# Shaping a nanobody against V-type ATP synthase subunit E

The nanobody covers a surface of Clostridium V-type ATP synthase subunit E made of an exposed β-strand, a stretch of helix and an acidic loop. The structures here are modeled, so every effect on binding is a prediction, not a measurement.

Target: MSNITGLTNKIIEDAKVSSKEIMDDAKKKEKIIIDEKVSIAENERKLILSKAEEESKVRAGRIISNANLQVRDMKLSAKIEVLDNVFNAAVEELSRMTGGELLNFIKNTILLLDIDGDEEIIVGENEDRVTTEFINEINKELNAKGKLGKIKLSQKRIKIKGGYILAKNGIEINNTFESRVKSLRDDMEAEVAKVLFS

Starting nanobody: QVQLVESGGGLVQPGGSLRLSCAASGFTISSYSMTWVRQAPGKGPEWIAVIQKLIVIRRTDSTKGRFTISRDNAKNTLYLQMTSLKPEDTALYYCAKAKGRRLRVEILYRGPGTQVTVSS

Predicted starting complex, target first:
């Protein structure tokens, strides 16, 4: 009576225990796999966010640095323009010199030059105040200094605001207002900039 | 010590332009006459231009007005702007610190120079 029924119940119970052990082991392995993949995914998420944050900081720094360079370039360009205007205004003021002032400038500077006295003088296109009579006056004073006294007024004219060029034998002495102001700018630019922009 | 260092030379095609620079140290260029001189192969030195105070003196026969001397006192640098370059302009170009007045200058110091070659 108990032999067959007892044996059958024993076989069924052993199968139930083995089935439960297999299921419990499978659930354990499932949890390990899920936890591993979640951990890997969280680590990847952290790396992506960390890289994005680093790249964002680098990009922001480059944008700010480029903006600072552009501002510096704009300020420098504006200062150069103001300096150009100041020295151009100086040339324009010199061009408004009276005839007497201009003729005295030309005569006094020529008499101080180490020249032979037979150079050709070249003046501006619109310069009517430098006449043959004035050149003859200069030549008399050059003769009195022991020079040749043979300066000639050139028929060649040039685009200048004022002053002159002396030419002889492939040499030019430039005493134009433009050249003189440019030379002054080379000496004075830092001082003028200090006054204008400090 | 006084130093003059030229730069801006090189190979250029005929009709081209170059700007030569001469960086000076050990003295202030505005206090002296400054000059550019060139020397072609097998030829003697040829002065090109002088700047002293407010006066610029330049040669026009060989350069035909194509070369312009200038300076930047803040950078203590001398310049030679060269335009419409010709094969005949091929030479060693050097700057010099000079003593003297107007049309007569005595060279006190010169740089090693920068080569300018004008060739097709």
């Amino acid at each position: 009576m108990s032999n067959i029924t007892g044996l059958t119940n024993k076989i069924i119970e052993d199968a139930k225990v083995s089935s439960k052990e297999i299921m419990d082991d499978a659930k354990k392995k499932e949890k390990i796999i899920i936890d591993e993949k979640v951990s890997i995914a969280e680590n990847e998420r952290k790396l992506i966010l960390s890289k994005a944050e680093e790249e964002s900081k680098v990009r922001a720094g480059r944008i700010i640095s480029n903006a600072n360079l552009q501002v510096r370039d704009m300020k420098l360009s504006a200062k150069i323009e103001v300096l150009d205007n100041v020295f151009n205004a100086a040339v324009e003021e010199l061009s408004r010199m009276t005839g007497g002032e201009l003729l005295n400038f030309i005569k006094n500077t020529i008499l101080l030059l180490d020249i032979d006295g037979d150079e050709e003088i070249i003046v501006g296109e619109n310069e009517d105040r430098v006449t043959t009579e004035f050149i003859n006056e200069i030549n008399k004073e050059l003769n009195a200094k022991g020079k040749l006294g043979k300066i000639k007024l050139s028929q060649k004219r040039i685009k200048i605001k004022g002053g002159y060029i002396l030419a002889k034998n492939g040499i030019e002495i430039n005493n134009t207002f433009e050249s003189r102001v440019k030379s002054l700018r080379d000496d004075m630019e830092a001082e003028v900039a200090k006054v204008l922009f400090s | 010590q006084v130093q003059l260092v030229e730069s801006g030379g090189g190979l250029v095609q005929p009709g081209g332009s170059l700007r030569l620079s001469c960086a000076a140290s050990g003295f202030t260029i505005s206090s002296y006459s400054m000059t550019w001189v060139r020397q072609a192969p097998g030829k003697g030195p040829e002065w090109i231009a002088v700047i002293q105070k407010l006066i610029v003196i330049r040669r026009t026969d060989s350069t035909k007005g194509r070369f312009t001397i200038s300076r930047d006192n803040a950078k203590n640098t001398l310049y030679l702007q060269m335009t419409s370059l010709k094969p005949e302009d091929t030479a060693l170009y050097y700057c010099a610190k000079a003593k003297g007045r107007r049309l007569r200058v005595e060279i006190l110091y010169r740089g090693p120079g920068t080569q300018v070659t004008v060739s097709s």

Numbering is sequential along each chain, not an antibody scheme. At the start, binder V56, R58 and T60 form backbone hydrogen bonds with target N174, E172 and G170. Binder L54 rests on the helix, while R102 in CDR3 meets target D114 in the loop. Each round mutates the parent, the best design so far.

## Round 1: K53→G/I57→Y

What happens when CDR2 loses a lysine and gains an aromatic ring? The pair is predicted to boost binding and becomes the parent. Position 53 still only grazes target S183, and tyrosine lies against target I173 as isoleucine did. These contacts do not explain the gain.

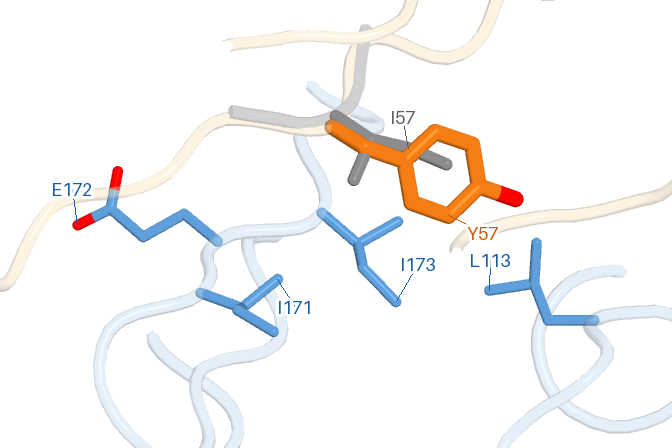
I57→Y near target I171 and I173, with the old side chain gray, the new one orange and target residues blue. Only one of the repeated predictions is pictured each time, with dashes for its possible hydrogen bonds; the text counts only contacts that most of the models share.

## Round 2: I55→Y/V56→K

Do tyrosine and lysine suit the middle of CDR2? The variant underperforms in silico. I55 touched target N175, and Y55 reaches target L113 and I173 as well, while K56 keeps the backbone bond to target N174. Broader contact is not necessarily better contact.

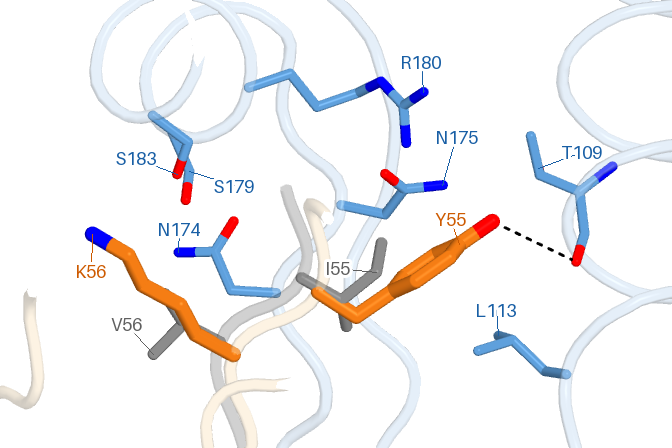
I55→Y/V56→K near target L113, N174 and N175.

## Round 3: L103→V/R104→G

How does CDR3 respond to smaller side chains? The calculation strongly disfavors them. L103 leaned on target I171, R104 had no stable partner, and the variant cannot be placed reliably. Valine may be too short, or glycine may loosen the loop.

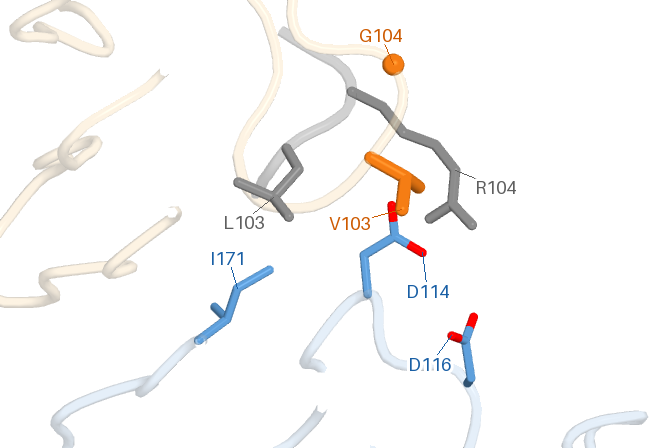
L103→V/R104→G overlaid on the parent's pose, near target D114, D116 and I171.

## Round 4: L54→D/Y57→R

What about charges at 54 and 57? A far weaker binder is expected, and its position is uncertain. L54 nestled against target R180, S183 and L184, and Y57 against target I173. Burying charge on such largely nonpolar contacts is probably costly.

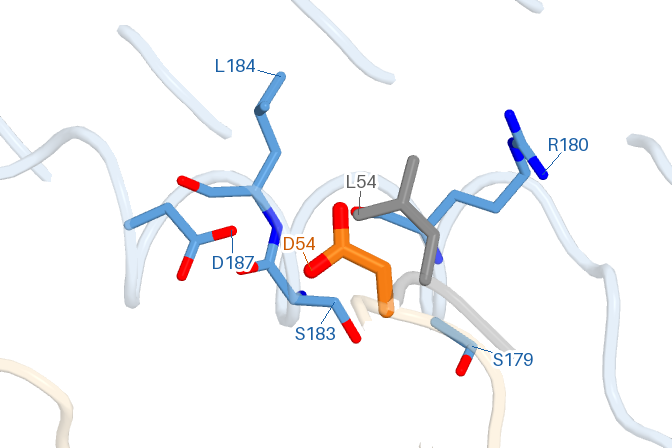
L54→D overlaid on the parent's pose, near target R180, S183 and L184.

## Round 5: S30→N/Y57→L

Where do asparagine at 30 and leucine at 57 lead? They are predicted to diminish binding sharply, and no dependable pose emerges. S30 only brushed target D187, and leucine looks chemically suited to target I173, so the contacts offer no clear cause.

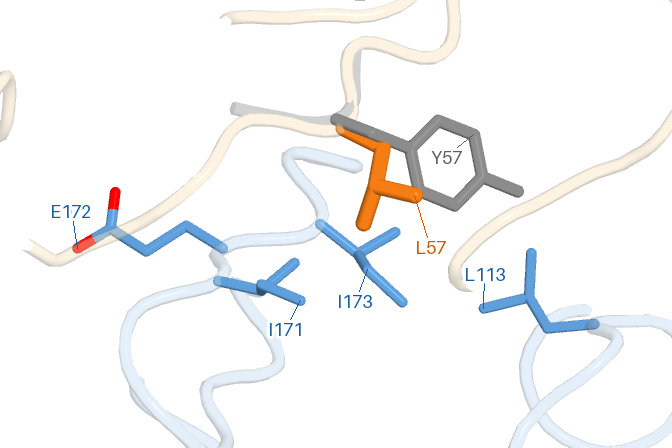
Y57→L overlaid on the parent's pose, near target I171 and I173.

## Round 6: G53→P/R58→F

How do proline and phenylalanine fare in CDR2? They underperform badly in silico, leaving the binding mode unresolved. Phenylalanine cannot reproduce R58's salt bridge to target E172, and proline restricts the backbone beside binder L54. Either mutation could be responsible.

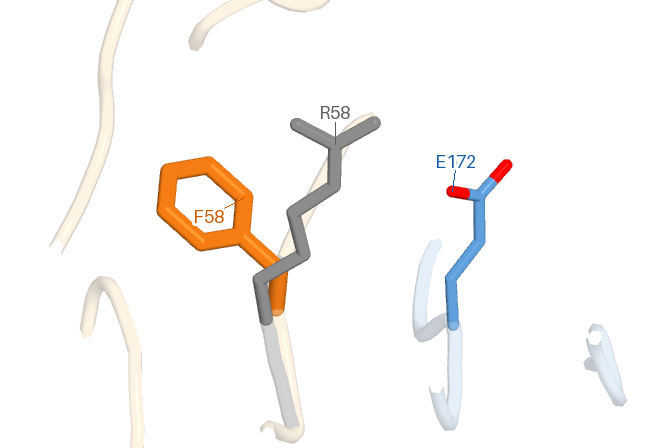
R58→F beside target E172.

## Round 7: I51→Y/L54→I

What comes of changing the side chains that face the helix? The pair is heavily disfavored by the calculation. Y51 hydrogen-bonds to target S183, which I51 hardly reached. I54 gains a backbone bond to that serine but loses leucine's packing on target R180, suggesting that side-chain shape matters here.

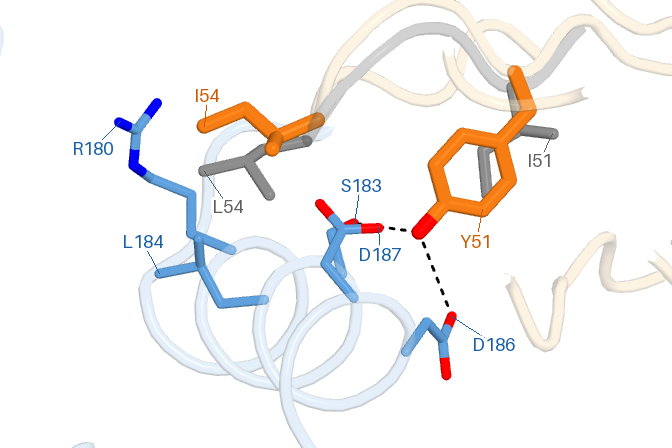
I51→Y/L54→I near target R180, S183 and L184.

## Round 8: Y57→I/E106→S

Does it matter if isoleucine returns to 57 while CDR3 sheds a charge? Predicted binding is about the same, and the parent stays. Both residues at 57 cover target I173, and neither residue at 106 holds a contact. The aromatic ring appears dispensable.

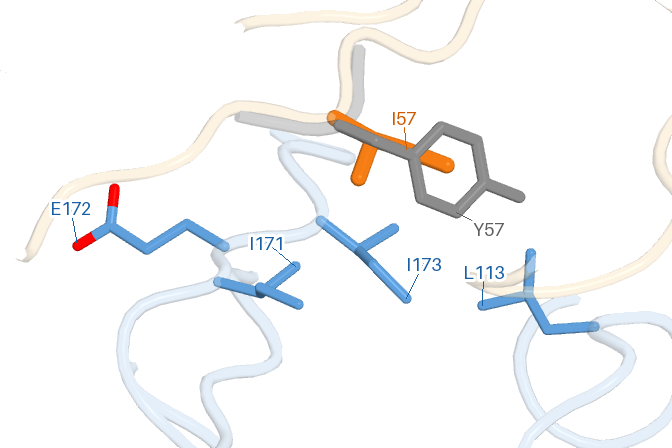
Y57→I near target I171 and I173.

## Round 9: Y57→H/R101→Y

And histidine at 57, with tyrosine at 101? This is expected to be a much weaker binder, with no trustworthy pose. The more polar histidine may suit target I173 poorly, while replacing R101 removes a positive charge beside target D114. Their effects cannot be separated.

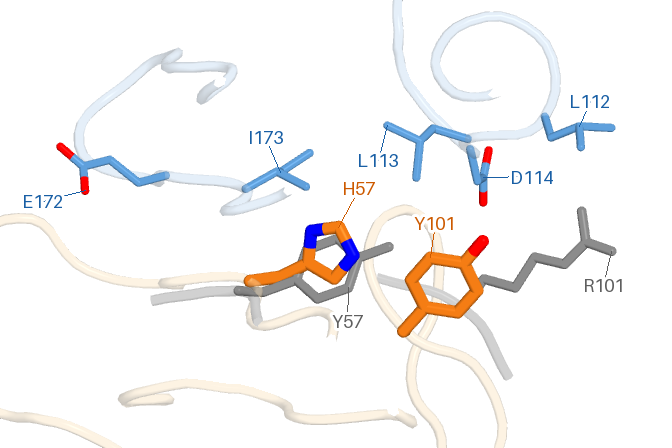
Y57→H/R101→Y overlaid on the parent's pose, near target D114 and I173.

## Round 10: Y57→I/K99→E

What if isoleucine at 57 comes with a charge reversal? Predicted binding drops steeply, and the nanobody finds no convincing placement. Round 8 tolerated isoleucine, so suspicion falls on E99. K99 had no lasting target contact, but glutamate might disturb CDR3 or repel the target's acidic loop.

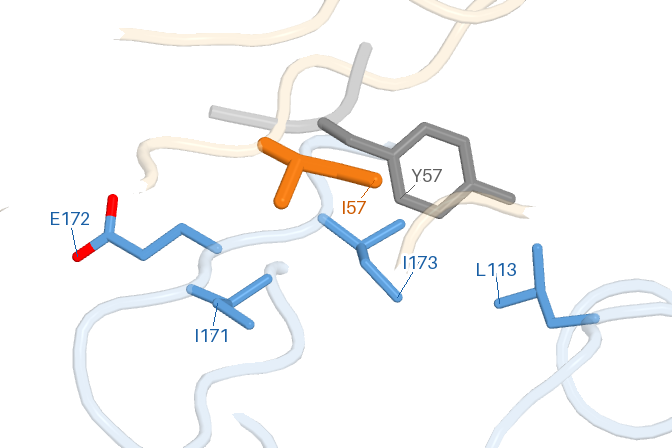
Y57→I beside target L113 and I173.

## Round 11: I55→L/Y57→L

Can leucine serve at both 55 and 57? The variant greatly underperforms in silico. L57 still meets target I173, but residue 55 shifts from target N175 to I173, and binder L103 leaves target I171. Hydrophobic character alone seems insufficient.

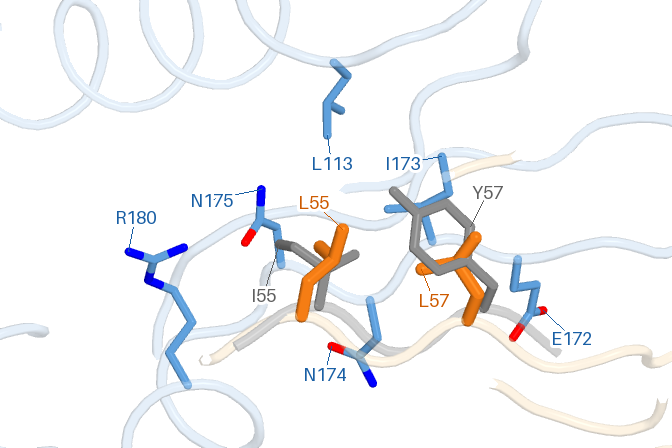
I55→L/Y57→L near target I173 and N175.

## Round 12: Y57→I/R58→T

What do β-branched residues do at 57 and 58? They are favored by the calculation and carried forward. I57 packs against target I173, and T58 keeps the backbone bond to target E172. The salt bridge disappears, as does the packing of binder N73 on target D186 and binder L103 on target I171. Round 8 points to threonine as the likelier contributor, perhaps because it suits a strand.

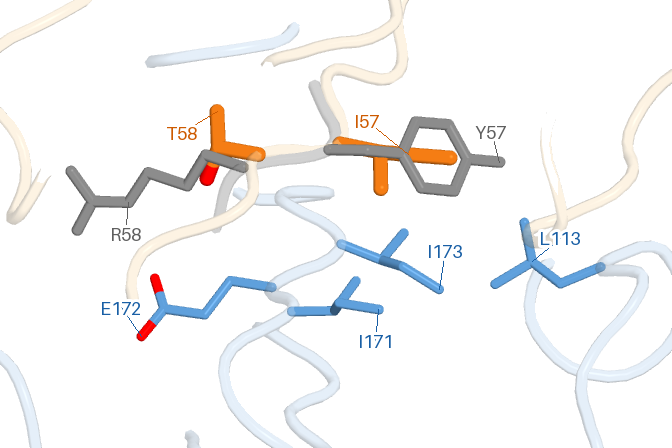
Y57→I/R58→T near target E172 and I173.

## Round 13: I51→Y/I55→Y

How does the new parent take tyrosines at 51 and 55? The pair is predicted to diminish binding. Both isoleucines made only glancing contact, whereas Y51 hydrogen-bonds to target S183 and D186, and Y55 lies on target L113 and N175. Binder L54, R102 and L103 gain contacts too. None of this explains the loss, though both tyrosines appeared in disfavored variants before.

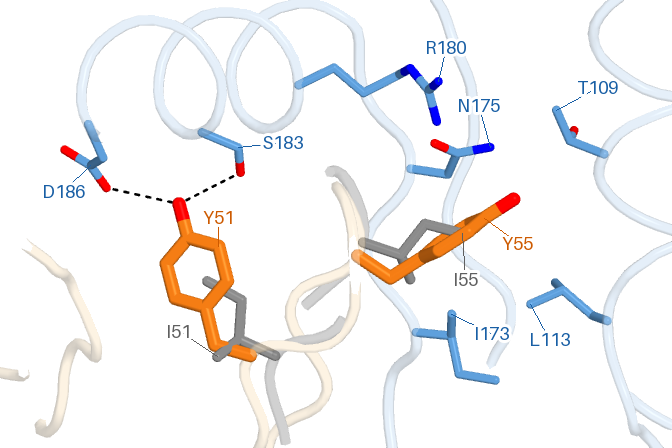
I51→Y/I55→Y near target L113, N175, S183 and D186.

## Round 14: I57→Y/T58→I

What follows from tyrosine at 57 and isoleucine at 58? The expectation is a weaker binder. Contacts with target I173 and E172 persist, binder R102 gains a salt bridge to target D116, and binder L103 regains target I171. Since isoleucine is also β-branched, threonine's small size or polarity may be what suits 58.

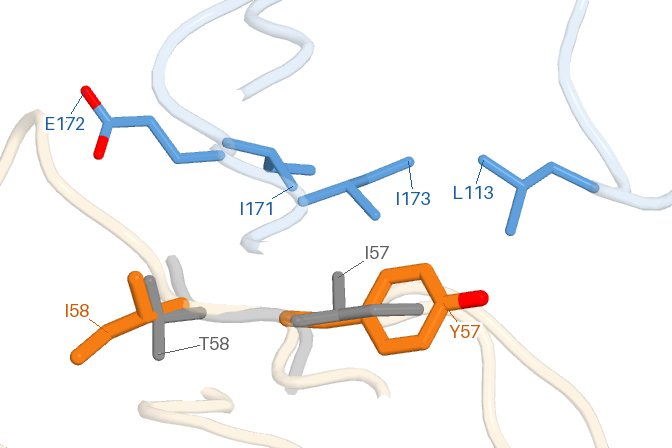
I57→Y/T58→I near target E172 and I173.

## Round 15: L54→I/I57→R

How do isoleucine at 54 and arginine at 57 combine? The calculation disfavors them by a wide margin and yields no reliable pose. The parent's packing on the target helix and on target I173 may both suffer, consistent with rounds 4 and 7.

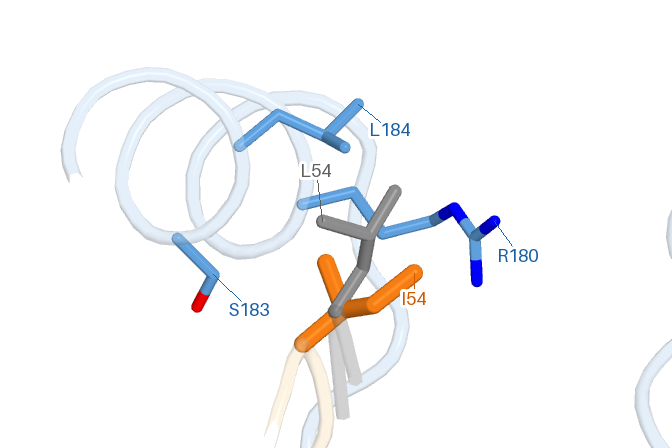
L54→I near target R180, S183 and L184.

## Round 16: G100→M/R101→N

What do methionine and asparagine bring to CDR3? The variant outperforms the parent in silico and is kept. G100 had no stable contact, and R101 skimmed target L112 and D114; their replacements only skim D114. Binder R102, however, now packs against target I115, hydrogen-bonds to its backbone and forms a salt bridge with target D116. The pair may act by positioning this neighbor.

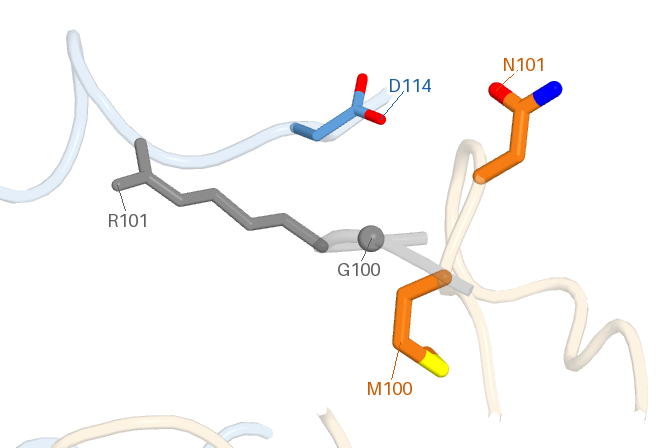
G100→M/R101→N near target D114, with the parent overlaid on the new pose.

## The resulting design: K53→G/R58→T/G100→M/R101→N

The round 16 variant is the best overall and is expected to be a far stronger binder than the start, although its modeled interface is only moderately confident.

Final nanobody: QVQLVESGGGLVQPGGSLRLSCAASGFTISSYSMTWVRQAPGKGPEWIAVIQGLIVITRTDSTKGRFTISRDNAKNTLYLQMTSLKPEDTALYYCAKAKMNRLRVEILYRGPGTQVTVSS

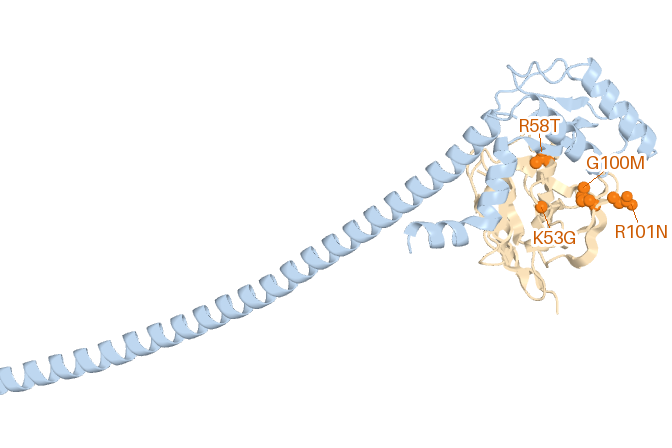
The final complex, with the target pale blue, the binder pale orange and side chains that differ from the start as orange spheres.

## What does this target want?

Mutations came in pairs, so preferences at single positions are inferences. Along the strand, the predictions favor backbone pairing through binder V56, T58 and T60, with small, polar threonine at 58 and no need for a salt bridge there. They favor isoleucine or tyrosine at 57 over target I173, isoleucine at 55 by target N175, and hydrophobic W47 and L103 on target I171.

On the helix, they favor leucine at 54, with binder R71 and N73 as polar partners for target D187. At the acidic loop, they favor arginine at 102, reaching target D114 and D116.

The disfavored variants counsel against charge at 54 or 57, isoleucine at 54, leucine or histidine at 57, tyrosine at 51 or 55, proline at 53, hydrophobic residues at 58, glutamate at 99 and trimming 103 and 104. Extra contacts alone do not ensure stronger predicted binding.